Client: What chemical problem does this site pose?

Consultant: The target, an HPt domain-containing protein from Saprospiraceae, offers a largely helical surface where greasy side chains lie among amides and charges. Our nanobody has to cover the former without burying the latter unpaired. All structures and outcomes here are computed predictions, not experimental measurements.

Client: Here is the target: MEPSIDLTYIRRMAYMDDLLMVELLQNWVFDVNERIIFMEQAIQNNKSHHFFKIIHEIKTSFLIIGSGHGLKYCEFLMLNLSNGETLTHQDILKLKDIYTEIVQTIAIQKLNLKLI

And the starting nanobody, our current lead: QVQLQESGGGLVQAGGSLRLSCAASGTTSSNPFMGWYRQAPGKEREFVATILPFGVTDYADSVKGRFTISRDNAKNTVYLQMNSLKPEDTAVYYCAVRIRDSRTTGTLYSYWGQGTQVTVSS

The two are predicted to dock like this:
């Protein structure tokens, strides 16, 4: 099932502790949100020298959450950047869609993204 | 310093509606985790609803279909629309935010409002 996530890495980082698991997932949600916002700002302000690093950081986040779909899309974007292409608003929308699906999956699986 | 101000509570008859508001000030975080909790006398505080980045929401089972959380990012305000209210919804409702301090790395802090009373009569 390619659209799912794999929480094996995060569970290992949490030492199978449910409270630490929740904290790591909340930090993941916050971190990726901030990276997408930074990408939007970089595109808006023509800061193209940031693009590769931003996408690489987002790719790493998808690796941590075990999202094959997110990983493949970031690899696609990084290849395009290496070939001289740029990031567009549509790329932001696609990343947001992938991110939102992951957040909903975490919430549906009752992994407690709820506030303390 | 982060401050939360709830408003919109009050007394309402069963079947009625209320809209709670929570304005946050003193935060520099964009798209913080925001939500509502409630506490009835003699009971533990319980989760009601949360709003996450890009409009993802989650609700306690007891309020699904009746309550709707929303956010106005320009006003840094979160709302809880409560419809089809029942006496068991009677509680003090607390707004909460969870934010990252812009001056620290990787640390999330939770801040709570003072609460607003909601009383639902039969």
């Amino acid at each position: 099932m390619e659209p799912s996530i794999d929480l094996t890495y995060i569970r290992r980082m949490a030492y199978m502790d449910d409270l630490l698991m929740v904290e790591l997932l909340q930090n993941w949600v916050f971190d990726v949100n901030e990276r997408i916002i930074f990408m939007e700002q970089a595109i808006q302000n023509n800061k193209s020298h940031h693009f590769f690093k931003i996408i690489h950081e987002i790719k790493t986040s998808f690796l941590i959450i075990g999202s094959g779909h997110g990983l493949k899309y970031c690899e696609f974007l990084m290849l395009n950047l290496s070939n001289g292409e740029t990031l567009t608003h549509q790329d932001i929308l696609k990343l947001k869609d992938i991110y939102t699906e992951i957040v909903q999956t975490i919430a549906i699986q009752k992994l407690n993204l709820k506030l303390i | 310093q982060v401050q939360l101000q709830e408003s919109g509570g009050g007394l309402v008859q069963a079947g009625g509606s209320l809209r709670l508001s929570c304005a946050a000030s003193g935060t520099t975080s964009s798209n913080p985790f925001m939500g509502w909790y409630r506490q009835a006398p003699g009971k533990e505080r319980e989760f009601v609803a949360t709003i996450l980045p890009f409009g993802v929401t989650d609700y306690a089972d007891s309020v699904k279909g009746r309550f709707t959380i929303s956010r106005d990012n320009a006003k840094n305000t979160v709302y809880l629309q409560m419809n089809s209210l029942k006496p068991e919804d009677t509680a003090v409702y607390y707004c909460a935010v969870r934010i990252r301090d812009s001056r620290t790395t990787g640390t999330l802090y939770s801040y709570w409002g003072q609460g607003t009373q909601v009383t639902v009569s039969s």

Consultant: Numbering runs sequentially along each chain, with no antibody scheme, and every replacement is in the binder.

Client: Suppose the first round brings p.Phe33Trp in CDR1 and p.Leu108Ile in CDR3. Is that a predicted upgrade?

Consultant: No, a downgrade. Both original residues touch the target's Gln26 and Phe30, and Phe33 also reaches Val29. The variant has no reliable pose. Extra bulk or altered branching may spoil the fit, but either replacement could be responsible.

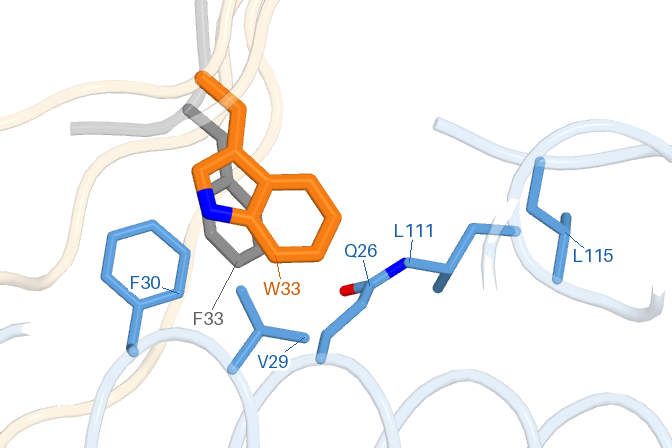
p.Phe33Trp near the target's Gln26, Val29 and Phe30, with the old side chain gray, the new one orange and target residues blue. Only one of the repeated predictions is pictured each time, with dashes for its possible hydrogen bonds; only those that persist from model to model count as bonds in the text.

Client: Is p.Ala96Val, at the base of CDR3, a stronger binder in the model?

Consultant: No, weaker. Alanine grazes the target's Leu115, while valine makes no lasting contact, and the binder's Val56 loses the target's Thr100. The larger side chain may shift the binder's seating.

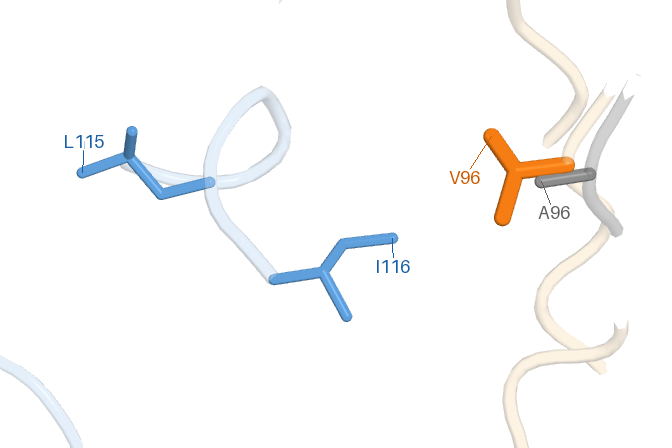
p.Ala96Val beside the target's Leu115 and Ile116.

Client: Should we expect p.Val56His in CDR2 to weaken or strengthen binding?

Consultant: To weaken it. Valine nestles against the target's Thr100, Val103 and Gln104. Histidine leaves the placement uncertain, perhaps because a polar ring suits that spot less than a compact hydrocarbon.

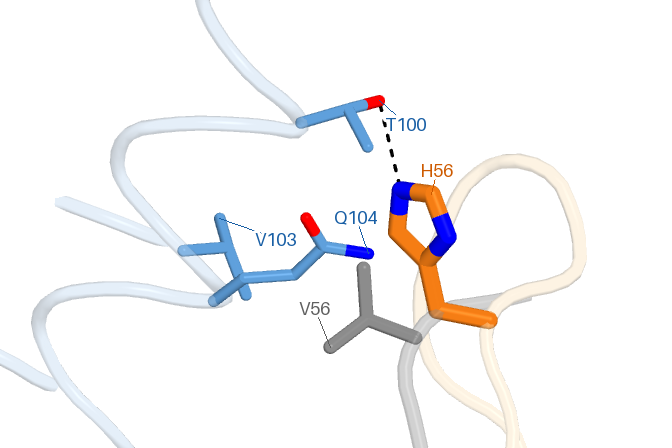
p.Val56His with the target's Thr100, Val103 and Gln104.

Client: What verdict would you give p.Phe33Tyr?

Consultant: Unfavourable; predicted binding goes down, with no trustworthy pose. Tyrosine adds only a hydroxyl, so the patch at the target's Val29 and Phe30 may lack room or a partner for it.

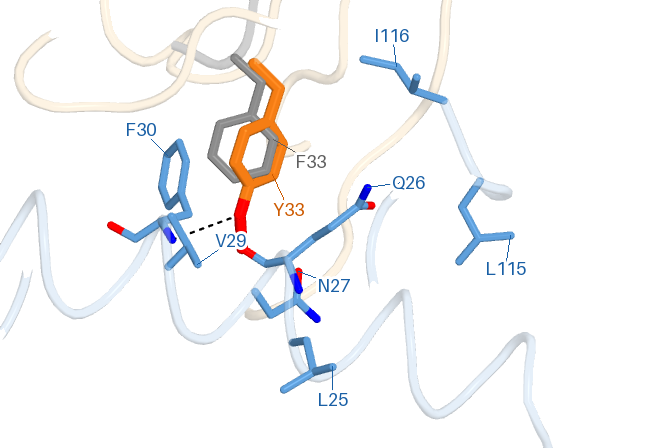
p.Phe33Tyr among the target's Gln26, Val29 and Phe30.

Client: Is p.Asp58Asn with p.Arg100Glu predicted to bind less well than the current lead?

Consultant: Yes, far less well, and its position is unresolved. Asp58 in CDR2 only skims the target. Arg100 in CDR3 hydrogen-bonds to the target's Asn27, lies against Phe30 and forms a salt bridge with Asp31. Reversing that charge is the likelier cause, though the pair doesn't isolate it.

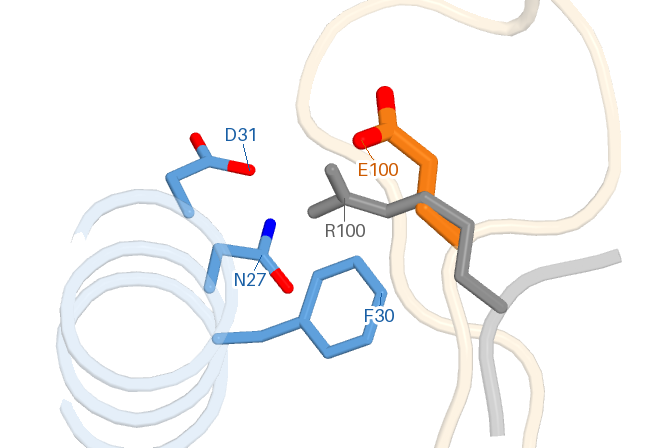
p.Arg100Glu near the target's Asn27, Phe30 and Asp31.

Client: Would swapping in p.Phe54Trp and p.Arg100His be an upgrade?

Consultant: No, a steep predicted downgrade, without a dependable pose. Phe54 in CDR2 sits against the target's Ile36, Lys96 and Tyr99, where tryptophan might be crowded. Histidine, meanwhile, lacks arginine's reach and steady charge. Either could matter.

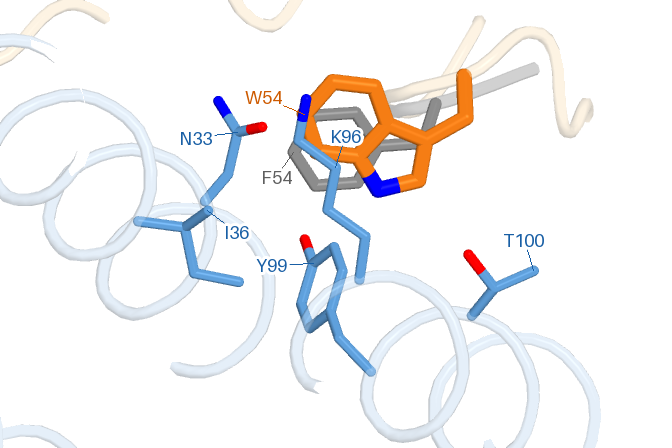
p.Phe54Trp with the target's Ile36, Lys96 and Tyr99.

Client: Is p.Arg98Ser in CDR3 computed to bind more strongly?

Consultant: No, much more weakly. Arginine hydrogen-bonds to the target's Gln26 and rests on Leu115. Serine yields no convincing complex and is probably too short to do both jobs.

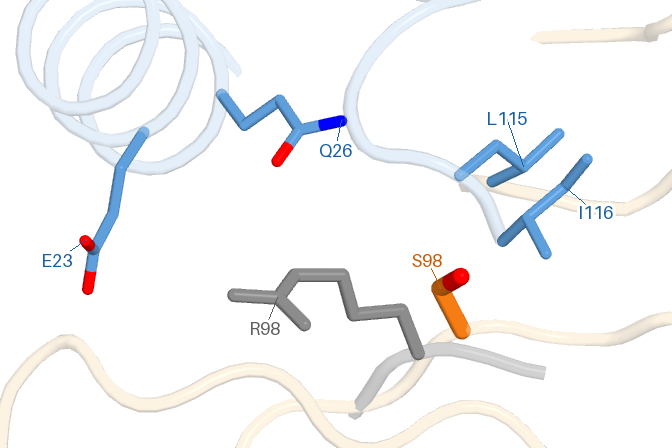
p.Arg98Ser near the target's Gln26 and Leu115.

Client: Does p.Arg100Ser weaken or strengthen predicted binding?

Consultant: It weakens it greatly, leaving the pose in doubt. This round changes Arg100 alone and adds no negative charge, which suggests that its contacts with the target's Asn27, Phe30 and Asp31 are valuable in themselves.

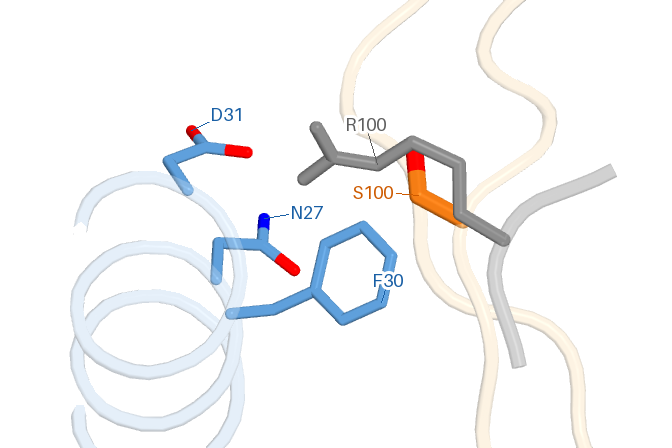
p.Arg100Ser beside the target's Asn27, Phe30 and Asp31.

Client: Your verdict on p.Gly35Asp, at the end of CDR1?

Consultant: Unfavourable; modelled binding falls. Glycine just brushes the target's Leu115, and aspartate gives no settled arrangement. A carboxylate is plausibly unwelcome so near a leucine.

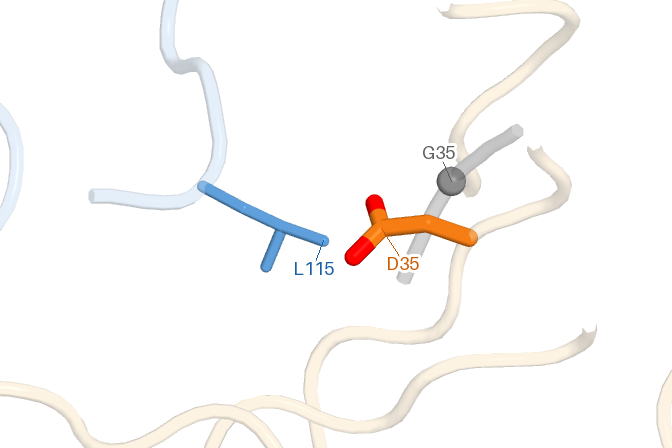
p.Gly35Asp near the target's Leu115.

Client: Does p.Pro32Ala in CDR1 with p.Leu52Phe in CDR2 bind less well?

Consultant: No, it is predicted to bind better and becomes the current lead. Leu52 touches the target's Val103 and Leu113; phenylalanine covers Val103 and Ala107, a nonpolar surface suited to a ring. Ala32 lightly meets the target's Phe30, where proline had no stable contact. The binder's Asn31 gains the target's Phe30 and a hydrogen bond to Glu34, while the binder's Pro53 loses the target's Tyr99. Neither replacement can claim the gain alone.

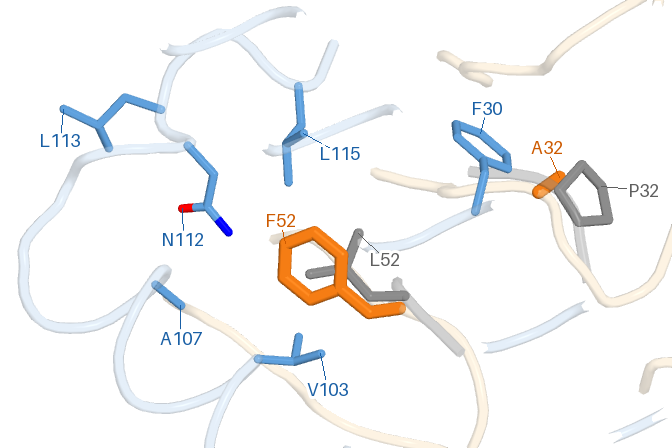
p.Leu52Phe and p.Pro32Ala with the target's Phe30, Val103, Ala107 and Leu113.

Client: Suppose we add p.Arg98Trp. An upgrade?

Consultant: No, a major downgrade in the prediction, with no credible pose. Arginine here links the target's Gln26 with Leu115 and Ile116. Bulk alone apparently cannot replace a flexible chain with a hydrogen-bonding tip.

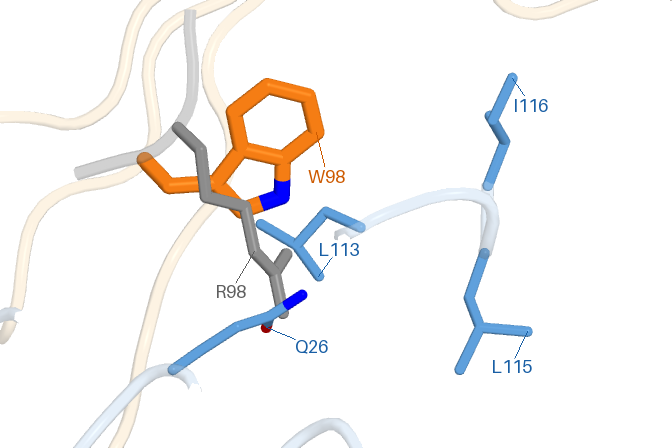
p.Arg98Trp among the target's Gln26, Leu115 and Ile116.

Client: Is p.Ile99Val in CDR3 stronger than the current lead?

Consultant: Yes, predicted stronger, so it carries forward. Both side chains merely graze the target's Phe30, and the binder's Asn31 loses its newly gained contacts. The contacts don't explain this improvement.

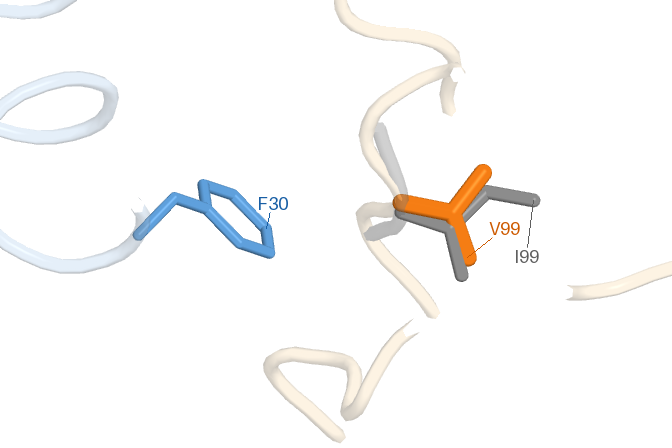
p.Ile99Val beside the target's Phe30.

Client: Does p.Phe52Met weaken or strengthen binding?

Consultant: It weakens it in the model. Phenylalanine in the current lead spans the target's Val103, Ala107 and Leu113; methionine keeps only Leu113. A slim, flexible chain seems to cover this patch less well.

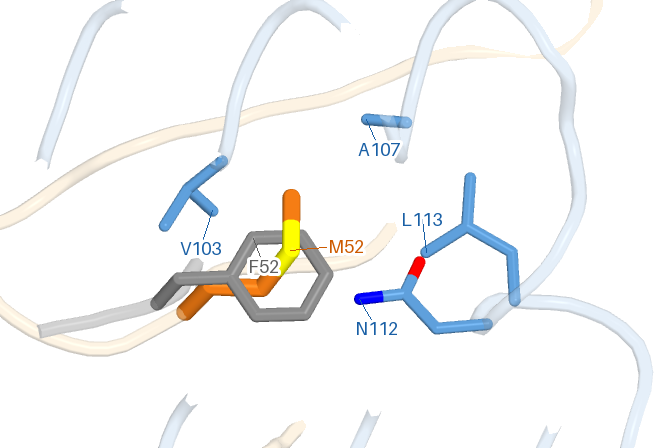
p.Phe52Met with the target's Val103, Ala107 and Leu113.

Client: How would you judge p.Ala96Leu?

Consultant: Very unfavourable; expected binding drops sharply. Leucine, like alanine, hardly reaches the target's Leu115. The binder's Arg98 gains a salt bridge to the target's Glu23, and its Asn31 regains the target's Phe30, so contacts don't account for the loss. Together with valine, this suggests little room at the loop's base.

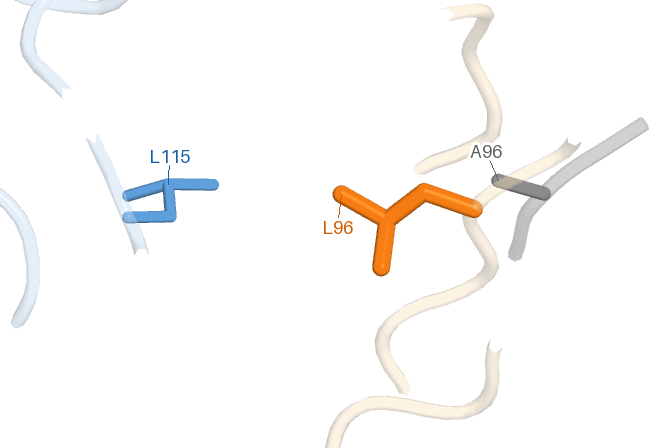
p.Ala96Leu near the target's Leu115.

Client: Does p.Asn31Asp in CDR1 with p.Leu108Phe bind less well?

Consultant: Yes, far less well by prediction. Asn31 has only glancing contacts, and aspartate puts a negative charge near the target's Glu34. Phe108 keeps leucine's contacts with the target's Asn27 and Phe30 but drops Gln26, and the binder's Arg100 loses a hydrogen bond to the target's Asn27 backbone. Repulsion and poorer fit may both contribute.

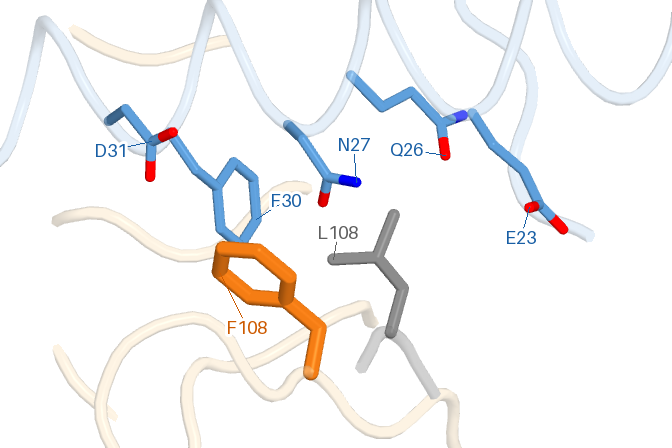
p.Leu108Phe with the target's Gln26, Asn27 and Phe30.

Client: Would p.Asn31Ile with p.Phe33Ile be an upgrade?

Consultant: Yes, a predicted upgrade, and now the current lead. Ile31 makes no persistent contact. Ile33 keeps the target's Gln26, Val29 and Phe30 but releases Leu115. The binder's Ala32 and Arg98 settle onto the target's Phe30 and its Pro53 regains the target's Tyr99, though its Thr57 loses a backbone hydrogen bond to the target's Gln104. A smaller hydrophobe at 33 may let its neighbours approach, but the credit belongs to the pair.

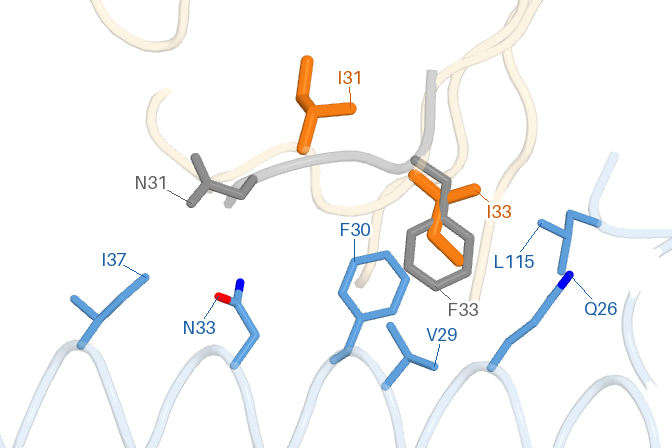
p.Phe33Ile and p.Asn31Ile near the target's Gln26, Val29, Phe30 and Asn33.

Client: Is p.Ile33Thr with p.Arg100Glu a stronger binder?

Consultant: No, it is predicted far weaker and cannot be placed reliably. Arg100 now pairs with both Asp31 and Glu34 of the target, which would probably repel glutamate. Threonine also brings a hydroxyl to the greasy patch that Ile33 covers, so the effects are entangled.

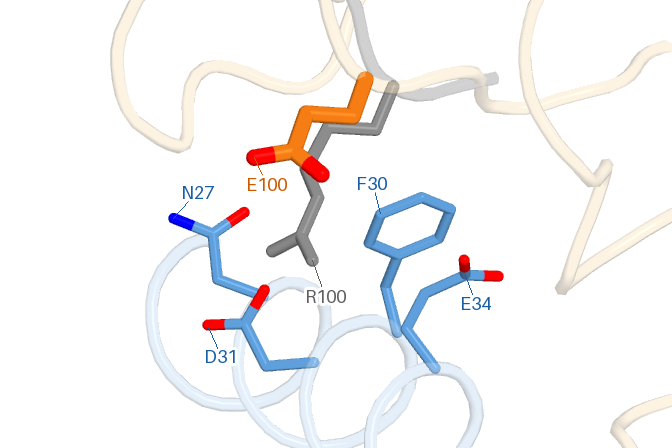
p.Arg100Glu with the target's Asn27, Phe30, Asp31 and Glu34.

Client: Do p.Phe52Trp and p.Leu108Thr together weaken or strengthen binding?

Consultant: They weaken predicted binding considerably. Tryptophan adds the target's Val29 and Ile106 to Val103 and Ala107, and the binder's Asp58 gains the target's Ile108. However, the binder's Ile33 loses the target's Val29, and threonine holds only the target's Phe30, giving up Gln26 and Asn27. The big ring may displace a neighbour, or threonine may be too small.

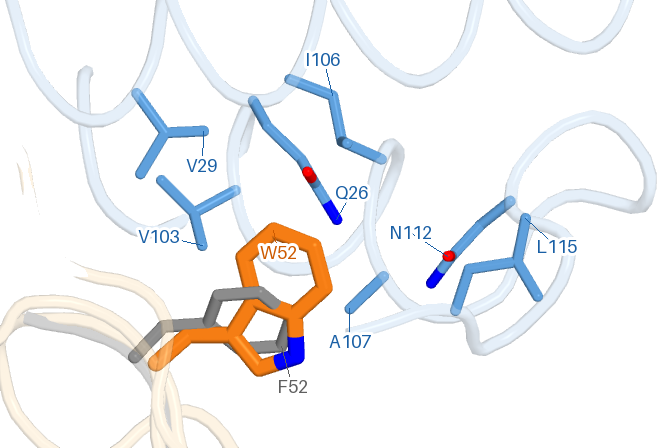
p.Phe52Trp among the target's Val29, Val103, Ile106 and Ala107.

Client: And the verdict on p.Phe54Ile with p.Arg98Pro?

Consultant: Strongly unfavourable; computed binding plunges and the pose is uncertain. Isoleucine removes the ring lying against the target's Ile36, Lys96, Tyr99 and Thr100. Proline cannot supply arginine's hydrogen bond to the target's Gln26 and may distort CDR3. Their shares can't be separated.

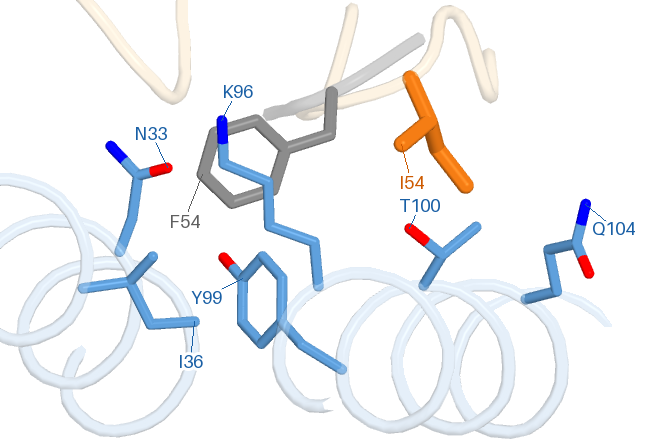
p.Phe54Ile with the target's Ile36, Lys96, Tyr99 and Thr100.

Client: Which design comes out best overall?

Consultant: The one carrying p.Asn31Ile, p.Pro32Ala, p.Phe33Ile, p.Leu52Phe and p.Ile99Val. It is predicted to bind far better than the start, with a confidently modelled interface.

Its sequence is: QVQLQESGGGLVQAGGSLRLSCAASGTTSSIAIMGWYRQAPGKEREFVATIFPFGVTDYADSVKGRFTISRDNAKNTVYLQMNSLKPEDTAVYYCAVRVRDSRTTGTLYSYWGQGTQVTVSS

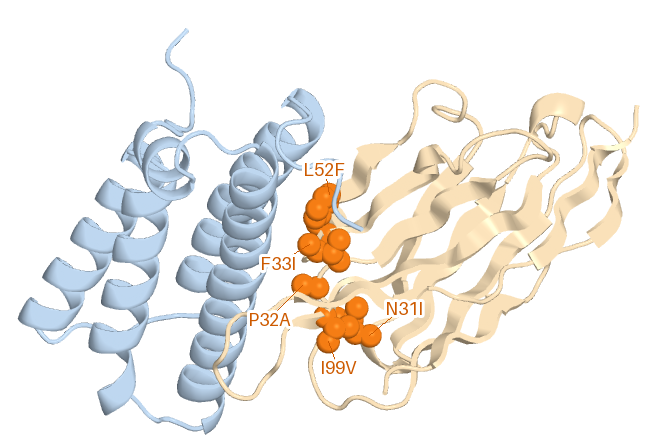
The whole final complex, with the target pale blue, the binder pale orange and side chains that differ from the start as orange spheres.

Client: So what does this target want from a binder?

Consultant: The predictions favour surrounding the target's Phe30 with modest nonpolar side chains, the binder's Ala32, Ile33 and Leu108, alongside two arginines. Arg98 hydrogen-bonds to the target's Gln26, while Arg100 engages its Asn27, Asp31 and Glu34. Every variant lacking either arginine fares far worse.

In CDR2 they favour phenylalanine at 52 over the target's Val103 and Ala107, and at 54 against its Ile36 and Tyr99, with the binder's Pro53 and compact Val56 alongside. The framework's Tyr37 and Trp112 cover the target's Ile116, though neither is varied here.

They favour keeping the binder's positions 35 and 96 small, and avoiding negative charge near the target's Asp31 and Glu34, polar groups at binder positions 33 and 56, and tryptophan at 33, 52, 54 or 98. Many of these preferences rest on paired replacements or uncertain poses, so they remain tentative.